# Minibinder design against a Halobacterial output domain-containing protein

A tryptophan on one of the target's helices is the most distinctive residue of this site, where it sits beside a tyrosine, with threonines and basic side chains nearby. The target is a bacterial Halobacterial output domain-containing protein, possibly just one domain of it. All structures and outcomes here come from computer prediction, with no binding measured in the laboratory.

Target sequence: MPEERIRCYTPTPGKQPTTIHLWKYMAVRDAILQVVPKEPPGIEAQDLPGLVAAQLSEETLGNLGSVPWYTTTVRLHMEVDGELVRVAGLMPQHIIRGE

Starting binder: QSKKKLKKFLKKYYKQKKENKNMIKSLKKKLKAIKKKGKSKAAKKLIEQIEEEIQGAKLAIDELEDDIEEALKMLKKQ

The predicted pose of the binder on its target:
Amino acid sequence: MPEERIRCYTPTPGKQPTTIHLWKYMAVRDAILQVVPKEPPGIEAQDLPGLVAAQLSEETLGNLGSVPWYTTTVRLHMEVDGELVRVAGLMPQHIIRGE
Amino acid sequence: QSKKKLKKFLKKYYKQKKENKNMIKSLKKKLKAIKKKGKSKAAKKLIEQIEEEIQGAKLAIDELEDDIEEALKMLKKQ
Repeated sequence: MPEERIRCYTPTPGKQPTTIHLWKYMAVRDAILQVVPKEPPGIEAQDLPGLVAAQLSEETLGNLGSVPWYTTTVRLHMEVDGELVRVAGLMPQHIIRGE
Repeated sequence: QSKKKLKKFLKKYYKQKKENKNMIKSLKKKLKAIKKKGKSKAAKKLIEQIEEEIQGAKLAIDELEDDIEEALKMLKKQ
């Protein structure tokens, strides 16, 4: 259902969640899973919006809104869920898929 | 991570943070101007796009602040 929404949290305590349409969450999540490897060093978190944009169809991109904002919002919630993990000790920040 | 490399990253992060703050200021001016000119369907869509861009820049600043804090912690351990 295009009206269904999901509350996206962040790993930072005390920050307020952001509510987005579920179809936007699922589309961006699927794109993230296609581009983020399981093996360290993973990818730089700052590179993710461009990689997600390359994965999404033109139709999705036209209806999504801000790719950087939705990508970061979804990524942070995936970190809370354990689907993405930050790689310790790397600067700039890198991410890999969790188990 | 060498001490020299960490300081280079910090300089880059502070620069990027300033750039995002400047972009927010510019976008807010643009948003105010558009809101004054009307409530057309095109204006409403542009307003929404600009508001999302502002939120994206704010989120980028939040992440840069986290990266700066982490880099400072790593410098203290060395």

The 78-residue binder initially meets the target mostly through its second helix. Each trial mutates the best binder so far, called the working design, and is compared with it.

Trial 1. Ala60 to Tyr, in helix 2, ranks better. Alanine has no stable contact, whereas tyrosine lies against the target's Pro68, Trp69 and Thr72 and hydrogen-bonds to its Gln46. The binder's Asn20 and Met23 also reach Trp69, while its Tyr13 moves from target Met91 to Gln46 and its Asp62 loses a salt bridge to target Lys15. The ring probably covers nonpolar surface that alanine cannot reach. Tyr60 is carried forward.

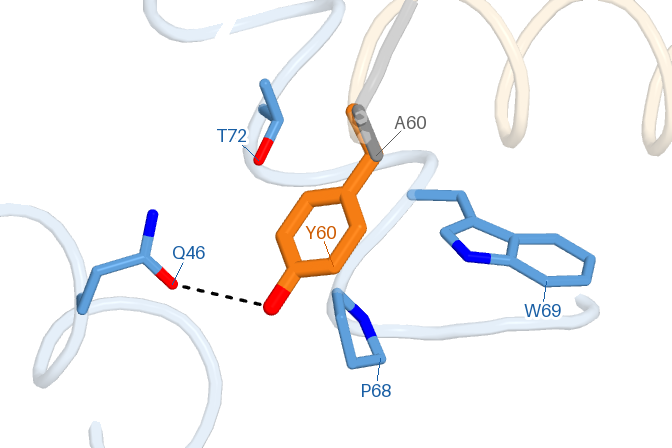
Ala60 to Tyr with the old binder laid onto the new pose, showing the old side chain in gray, the new in orange, and target Gln46, Pro68, Trp69 and Thr72 in blue. Throughout, dashed lines are the polar contacts of just the one model drawn; some don't hold up in repeat predictions, and the text doesn't count them.

Trial 2. With Glu63 to Arg, in helix 2, predicted affinity falls sharply. The glutamate forms salt bridges with the target's Arg75 and Arg86 and rests on its Thr72 and Leu76. The variant has no reliable pose, plausibly because it brings a positive charge up to those arginines. Glu63 stays.

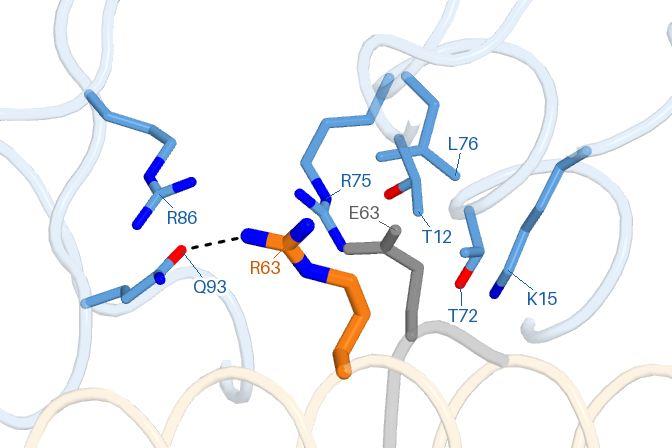
Glu63 to Arg, with target Thr72, Arg75, Leu76 and Arg86.

Trial 3. Glu52 to Ile, also in helix 2, ranks far worse. This glutamate pairs with the target's Arg5 and Lys24, hydrogen-bonds to its His21 and Tyr70, and lies against its Ile20. Isoleucine can supply neither the charge nor those hydrogen bonds, which likely explains why the binder is no longer placed with confidence. The mutation is dropped.

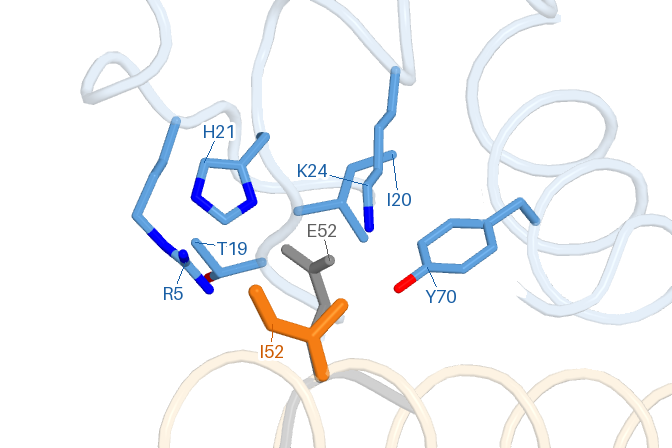
Glu52 to Ile, laid onto the earlier design's pose, with target Arg5, Ile20, His21, Lys24 and Tyr70.

Trial 4. Glu63 to Phe is computed to be strongly unfavorable. A ring could in principle cover the target's Leu76, but it cannot form salt bridges to Arg75 and Arg86, and no convincing complex emerges. Since neutral and positive replacements both fare badly, the negative charge itself appears to matter. Glu63 is retained.

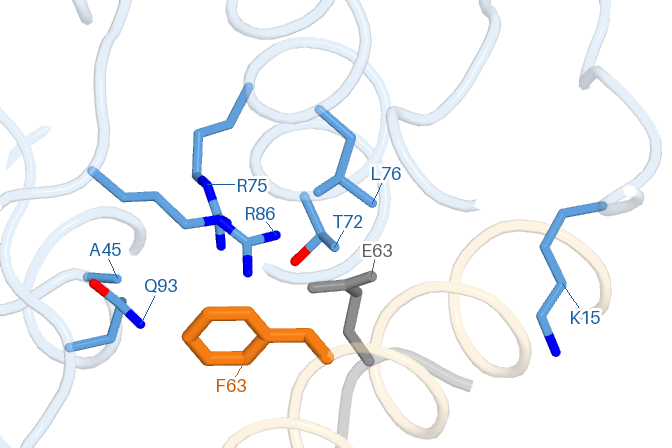
Glu63 to Phe, with target Thr72, Arg75, Leu76 and Arg86.

Trial 5. Ala71 to Val, late in helix 2, leaves predicted affinity about the same. Valine settles against the target's Met91, which alanine only grazes. Meanwhile the binder's Tyr60 loses its hydrogen bond, and its Glu48 comes near the like-charged target Glu3. These small shifts may cancel, and the working design is unchanged.

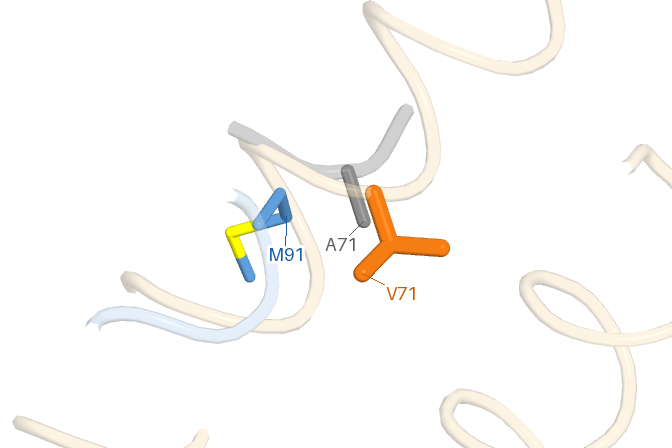
Ala71 to Val, with target Met91.

Trial 6. Tyr13 to Leu in helix 1, together with Asp62 to Phe in helix 2, ranks about level. Leucine gives up most of tyrosine's contact with the target's Gln46, while phenylalanine lies along the target's Lys15, which aspartate hardly reaches. The binder's Gln16 replaces Tyr60 as hydrogen-bond partner to Gln46. Neither mutation is kept.

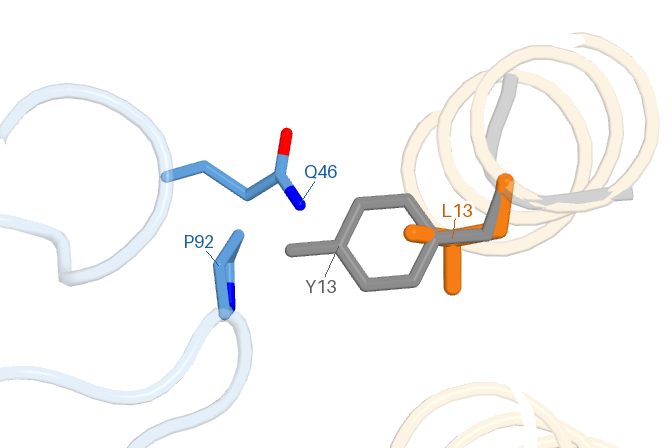
Tyr13 to Leu, with target Gln46 and Pro92.

Trial 7. Predicted affinity falls with Tyr60 to Arg plus Asp66 to Ile, both in helix 2. Arginine holds none of tyrosine's contacts, and isoleucine trades a salt bridge with the target's Lys15 for packing on its Pro11 and Arg86. The binder shifts, its Asp62 and Glu65 taking up Lys15 and its Asn20 leaving target Trp69. Either mutation could be responsible, and both are discarded.

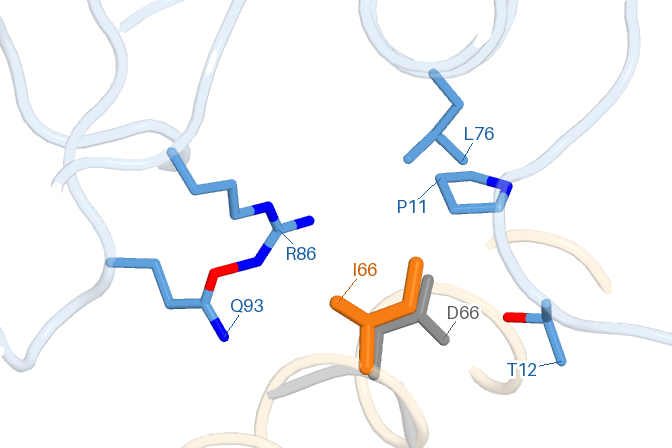
Asp66 to Ile, with the old binder laid onto the new pose and target Pro11, Thr12 and Arg86 shown.

Trial 8. Gln16 to His in helix 1 and Gly56 to Lys in helix 2 together rank far worse. The glutamine only brushes the target's Gln46, and the glycine lies just within reach of its Thr18, Trp69 and Thr73. The variant yields no dependable pose. A long, charged lysine may not fit where the helix runs so close, though histidine's share is unknown. The pair is dropped.

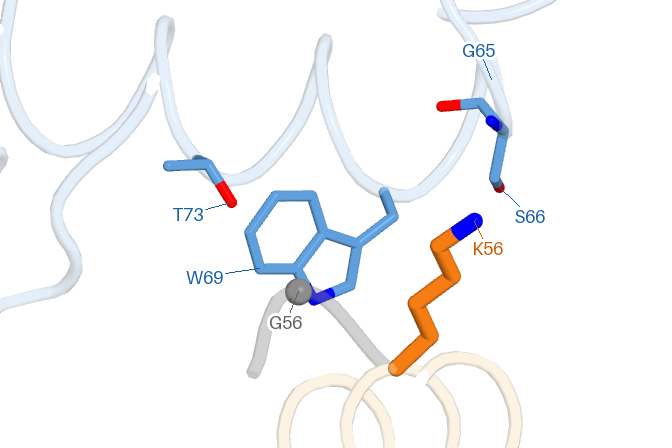
Gly56 to Lys, with target Gly65, Ser66, Trp69 and Thr73.

Trial 9. Leu59 to Ile with Tyr60 to Leu, in helix 2, is computed to be roughly neutral. Isoleucine contacts the target's Thr18 in place of its Thr10, Thr73 and Leu76. Leucine at 60 loses target Gln46 and Pro68 but still covers Trp69 and Thr72, suggesting that nonpolar bulk does much of the work there. The working design stands.

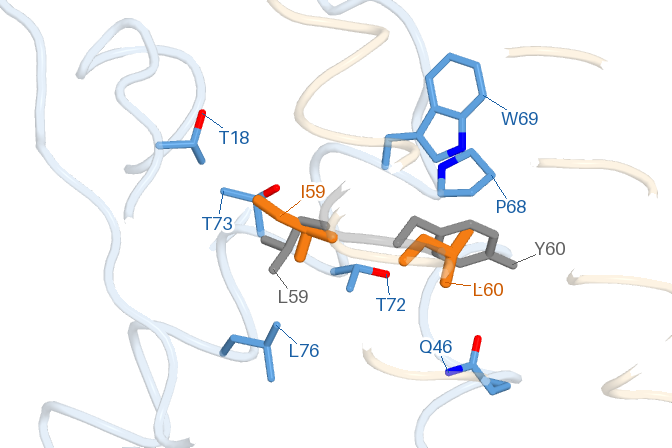
Leu59 to Ile and Tyr60 to Leu, with target Thr18, Pro68, Trp69, Thr72 and Thr73.

Trial 10. Leu64 to Ile, in helix 2, makes little difference to predicted affinity. Leucine barely meets the target's Gln46, and isoleucine has no lasting contact, so the position seems peripheral. The binder's Tyr60 again loses its hydrogen bond at no evident cost. Leu64 stays.

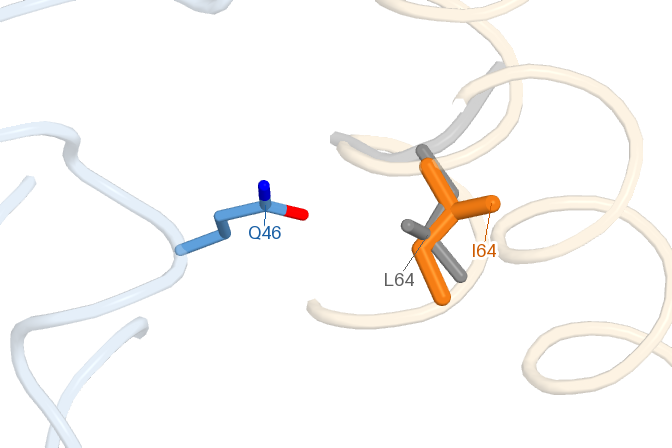
Leu64 to Ile, with target Gln46.

Trial 11. Predicted affinity rises with Phe9 to Tyr, in helix 1. Phenylalanine rests on the target's Met91 and Pro92. Tyrosine keeps Pro92 and hydrogen-bonds to target Glu44, so its hydroxyl may account for the gain, which comes despite the binder's Tyr60 losing its bond to target Gln46. Tyr9 joins the working design.

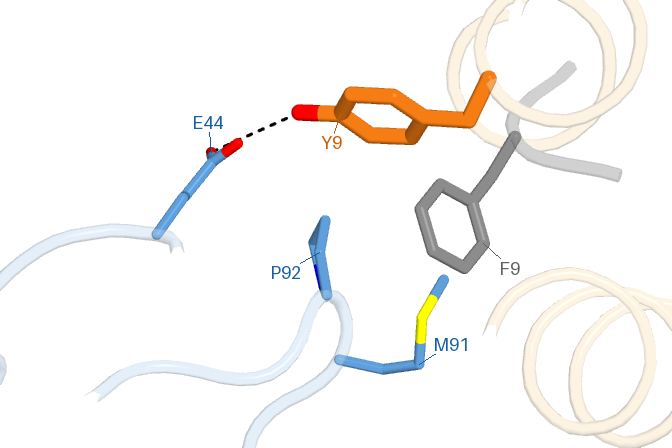
Phe9 to Tyr, with target Glu44, Met91 and Pro92.

Trial 12. Ala57 to Gly plus Asp66 to Glu, both in helix 2, ranks far better. Aspartate has no steady partner in the current pose, but the longer glutamate reaches the target's Lys15 for a salt bridge. Glycine eases off target Trp69, while the binder's Ile24 gains contact with that ring and its Glu53 hydrogen-bonds to the backbone of target Ser66. Extra reach and a closer fit may both contribute, but their effects cannot be separated. Both are carried forward.

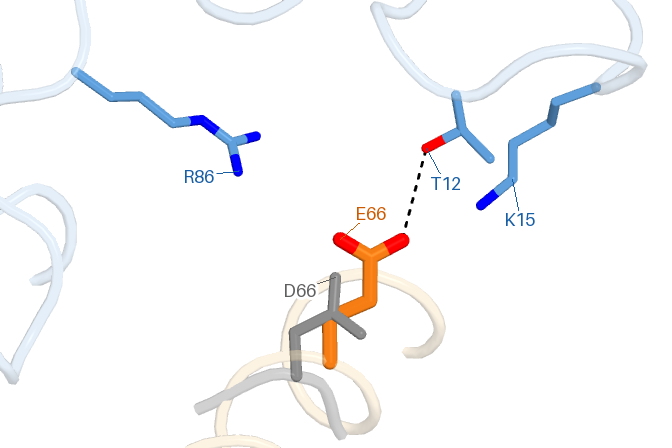
Asp66 to Glu, with target Thr12, Lys15 and Arg86.

Trial 13. Leu27 to Asp in helix 1, with Glu52 to Lys in helix 2, is computed to be highly unfavorable. Aspartate replaces a nonpolar contact on the target's Trp69 with a charge, and lysine reverses the charge facing its Arg5 and Lys24. No trustworthy pose remains. Given trial 3, losing Glu52 could be enough, so the cost of Asp27 is unknown. Neither is kept.

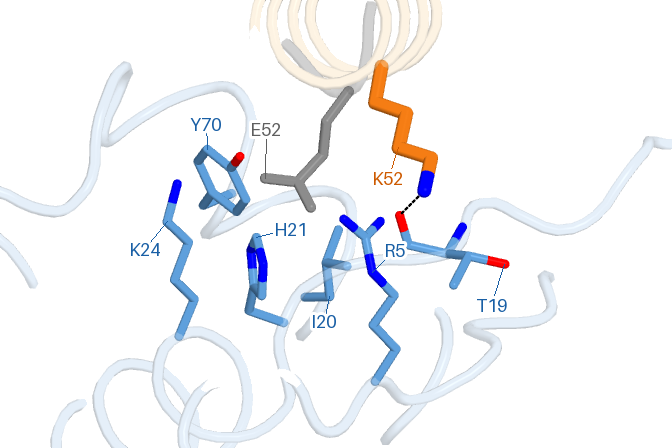
Glu52 to Lys, with target Arg5, His21, Lys24 and Tyr70.

Trial 14. Glu48 to Ser, in helix 2, ranks about the same. A hydrogen bond to the target's Arg5 replaces packing and a salt bridge with it. This charge seems dispensable, perhaps because the binder's Glu52 also pairs with Arg5. Glu48 remains.

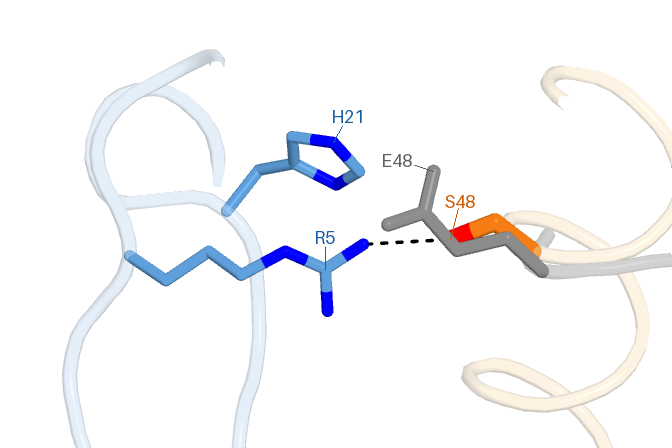
Glu48 to Ser, with target Arg5 and His21.

Trial 15. Gly56 to Ala and Leu59 to Val, in helix 2, are together computed to be favorable. Alanine's methyl group nestles against the target's Trp69 and Tyr70, while valine makes lighter contact than leucine around its Thr73 and Leu76. The backbone of the binder's Glu53 gains a hydrogen bond to Tyr70. The pair may seat the helix more snugly, and both enter the working design.

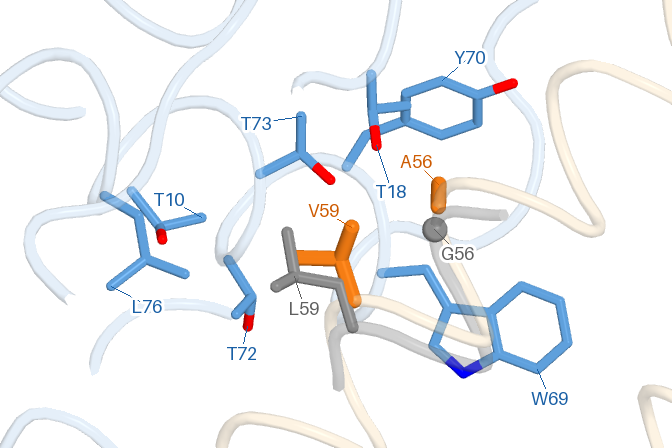
Gly56 to Ala and Leu59 to Val, with target Trp69, Tyr70, Thr73 and Leu76.

Trial 16. Gln16 to Leu, in helix 1, leaves the ranking essentially unchanged. Leucine cannot keep glutamine's hydrogen bond to the target's Gln46, but the binder's Tyr60 takes over that role, which may compensate. The mutation is not adopted.

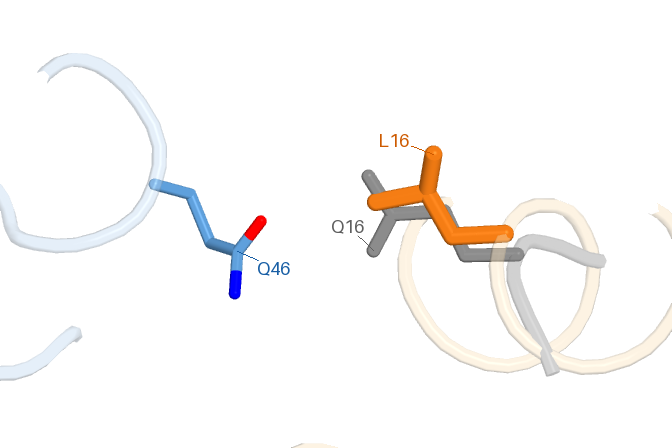
Gln16 to Leu, with target Gln46.

The best design overall is the one from trial 15, carrying Tyr9, Ala56, Gly57, Val59, Tyr60 and Glu66. It ranks far better than the start and has a confidently predicted interface, although Tyr9's hydrogen bond to target Glu44 does not persist in it.

Final binder: QSKKKLKKYLKKYYKQKKENKNMIKSLKKKLKAIKKKGKSKAAKKLIEQIEEEIQAGKVYIDELEEDIEEALKMLKKQ

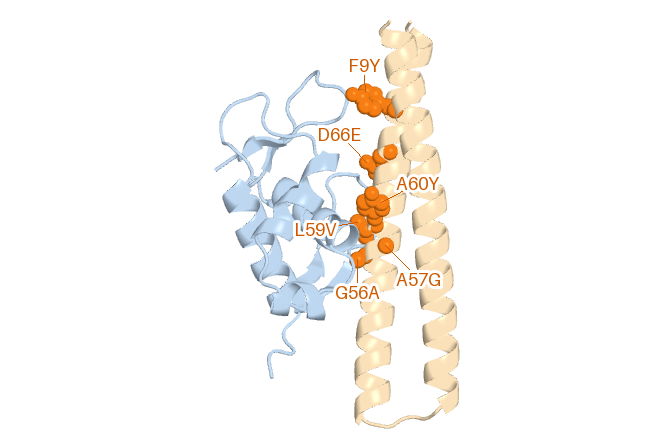
The final complex, with the target pale blue, the binder pale orange and side chains that differ from the start as orange spheres.

The predictions favor a binder that surrounds the target's Trp69 and sets acids against the basic residues nearby. Glutamates at binder positions 52 and 63 look essential, the first facing target Arg5 and Lys24, the second Arg75 and Arg86. Glutamate at 66 adds a link to target Lys15. Around Trp69, the favored arrangement has a bulky, uncharged residue at 60, small ones at 56 and 57, and the binder's Asn20, Met23, Ile24 and Leu27 closing in from helix 1. Tyrosine at 9 suits the edge by target Pro92, while positions 48, 64 and 71 tolerate the changes tried.

The clearest thing to avoid is removing or reversing the charge at 52 or 63. Long, positive side chains at 56 or 60 also look unfavorable, though that evidence comes only from paired mutations.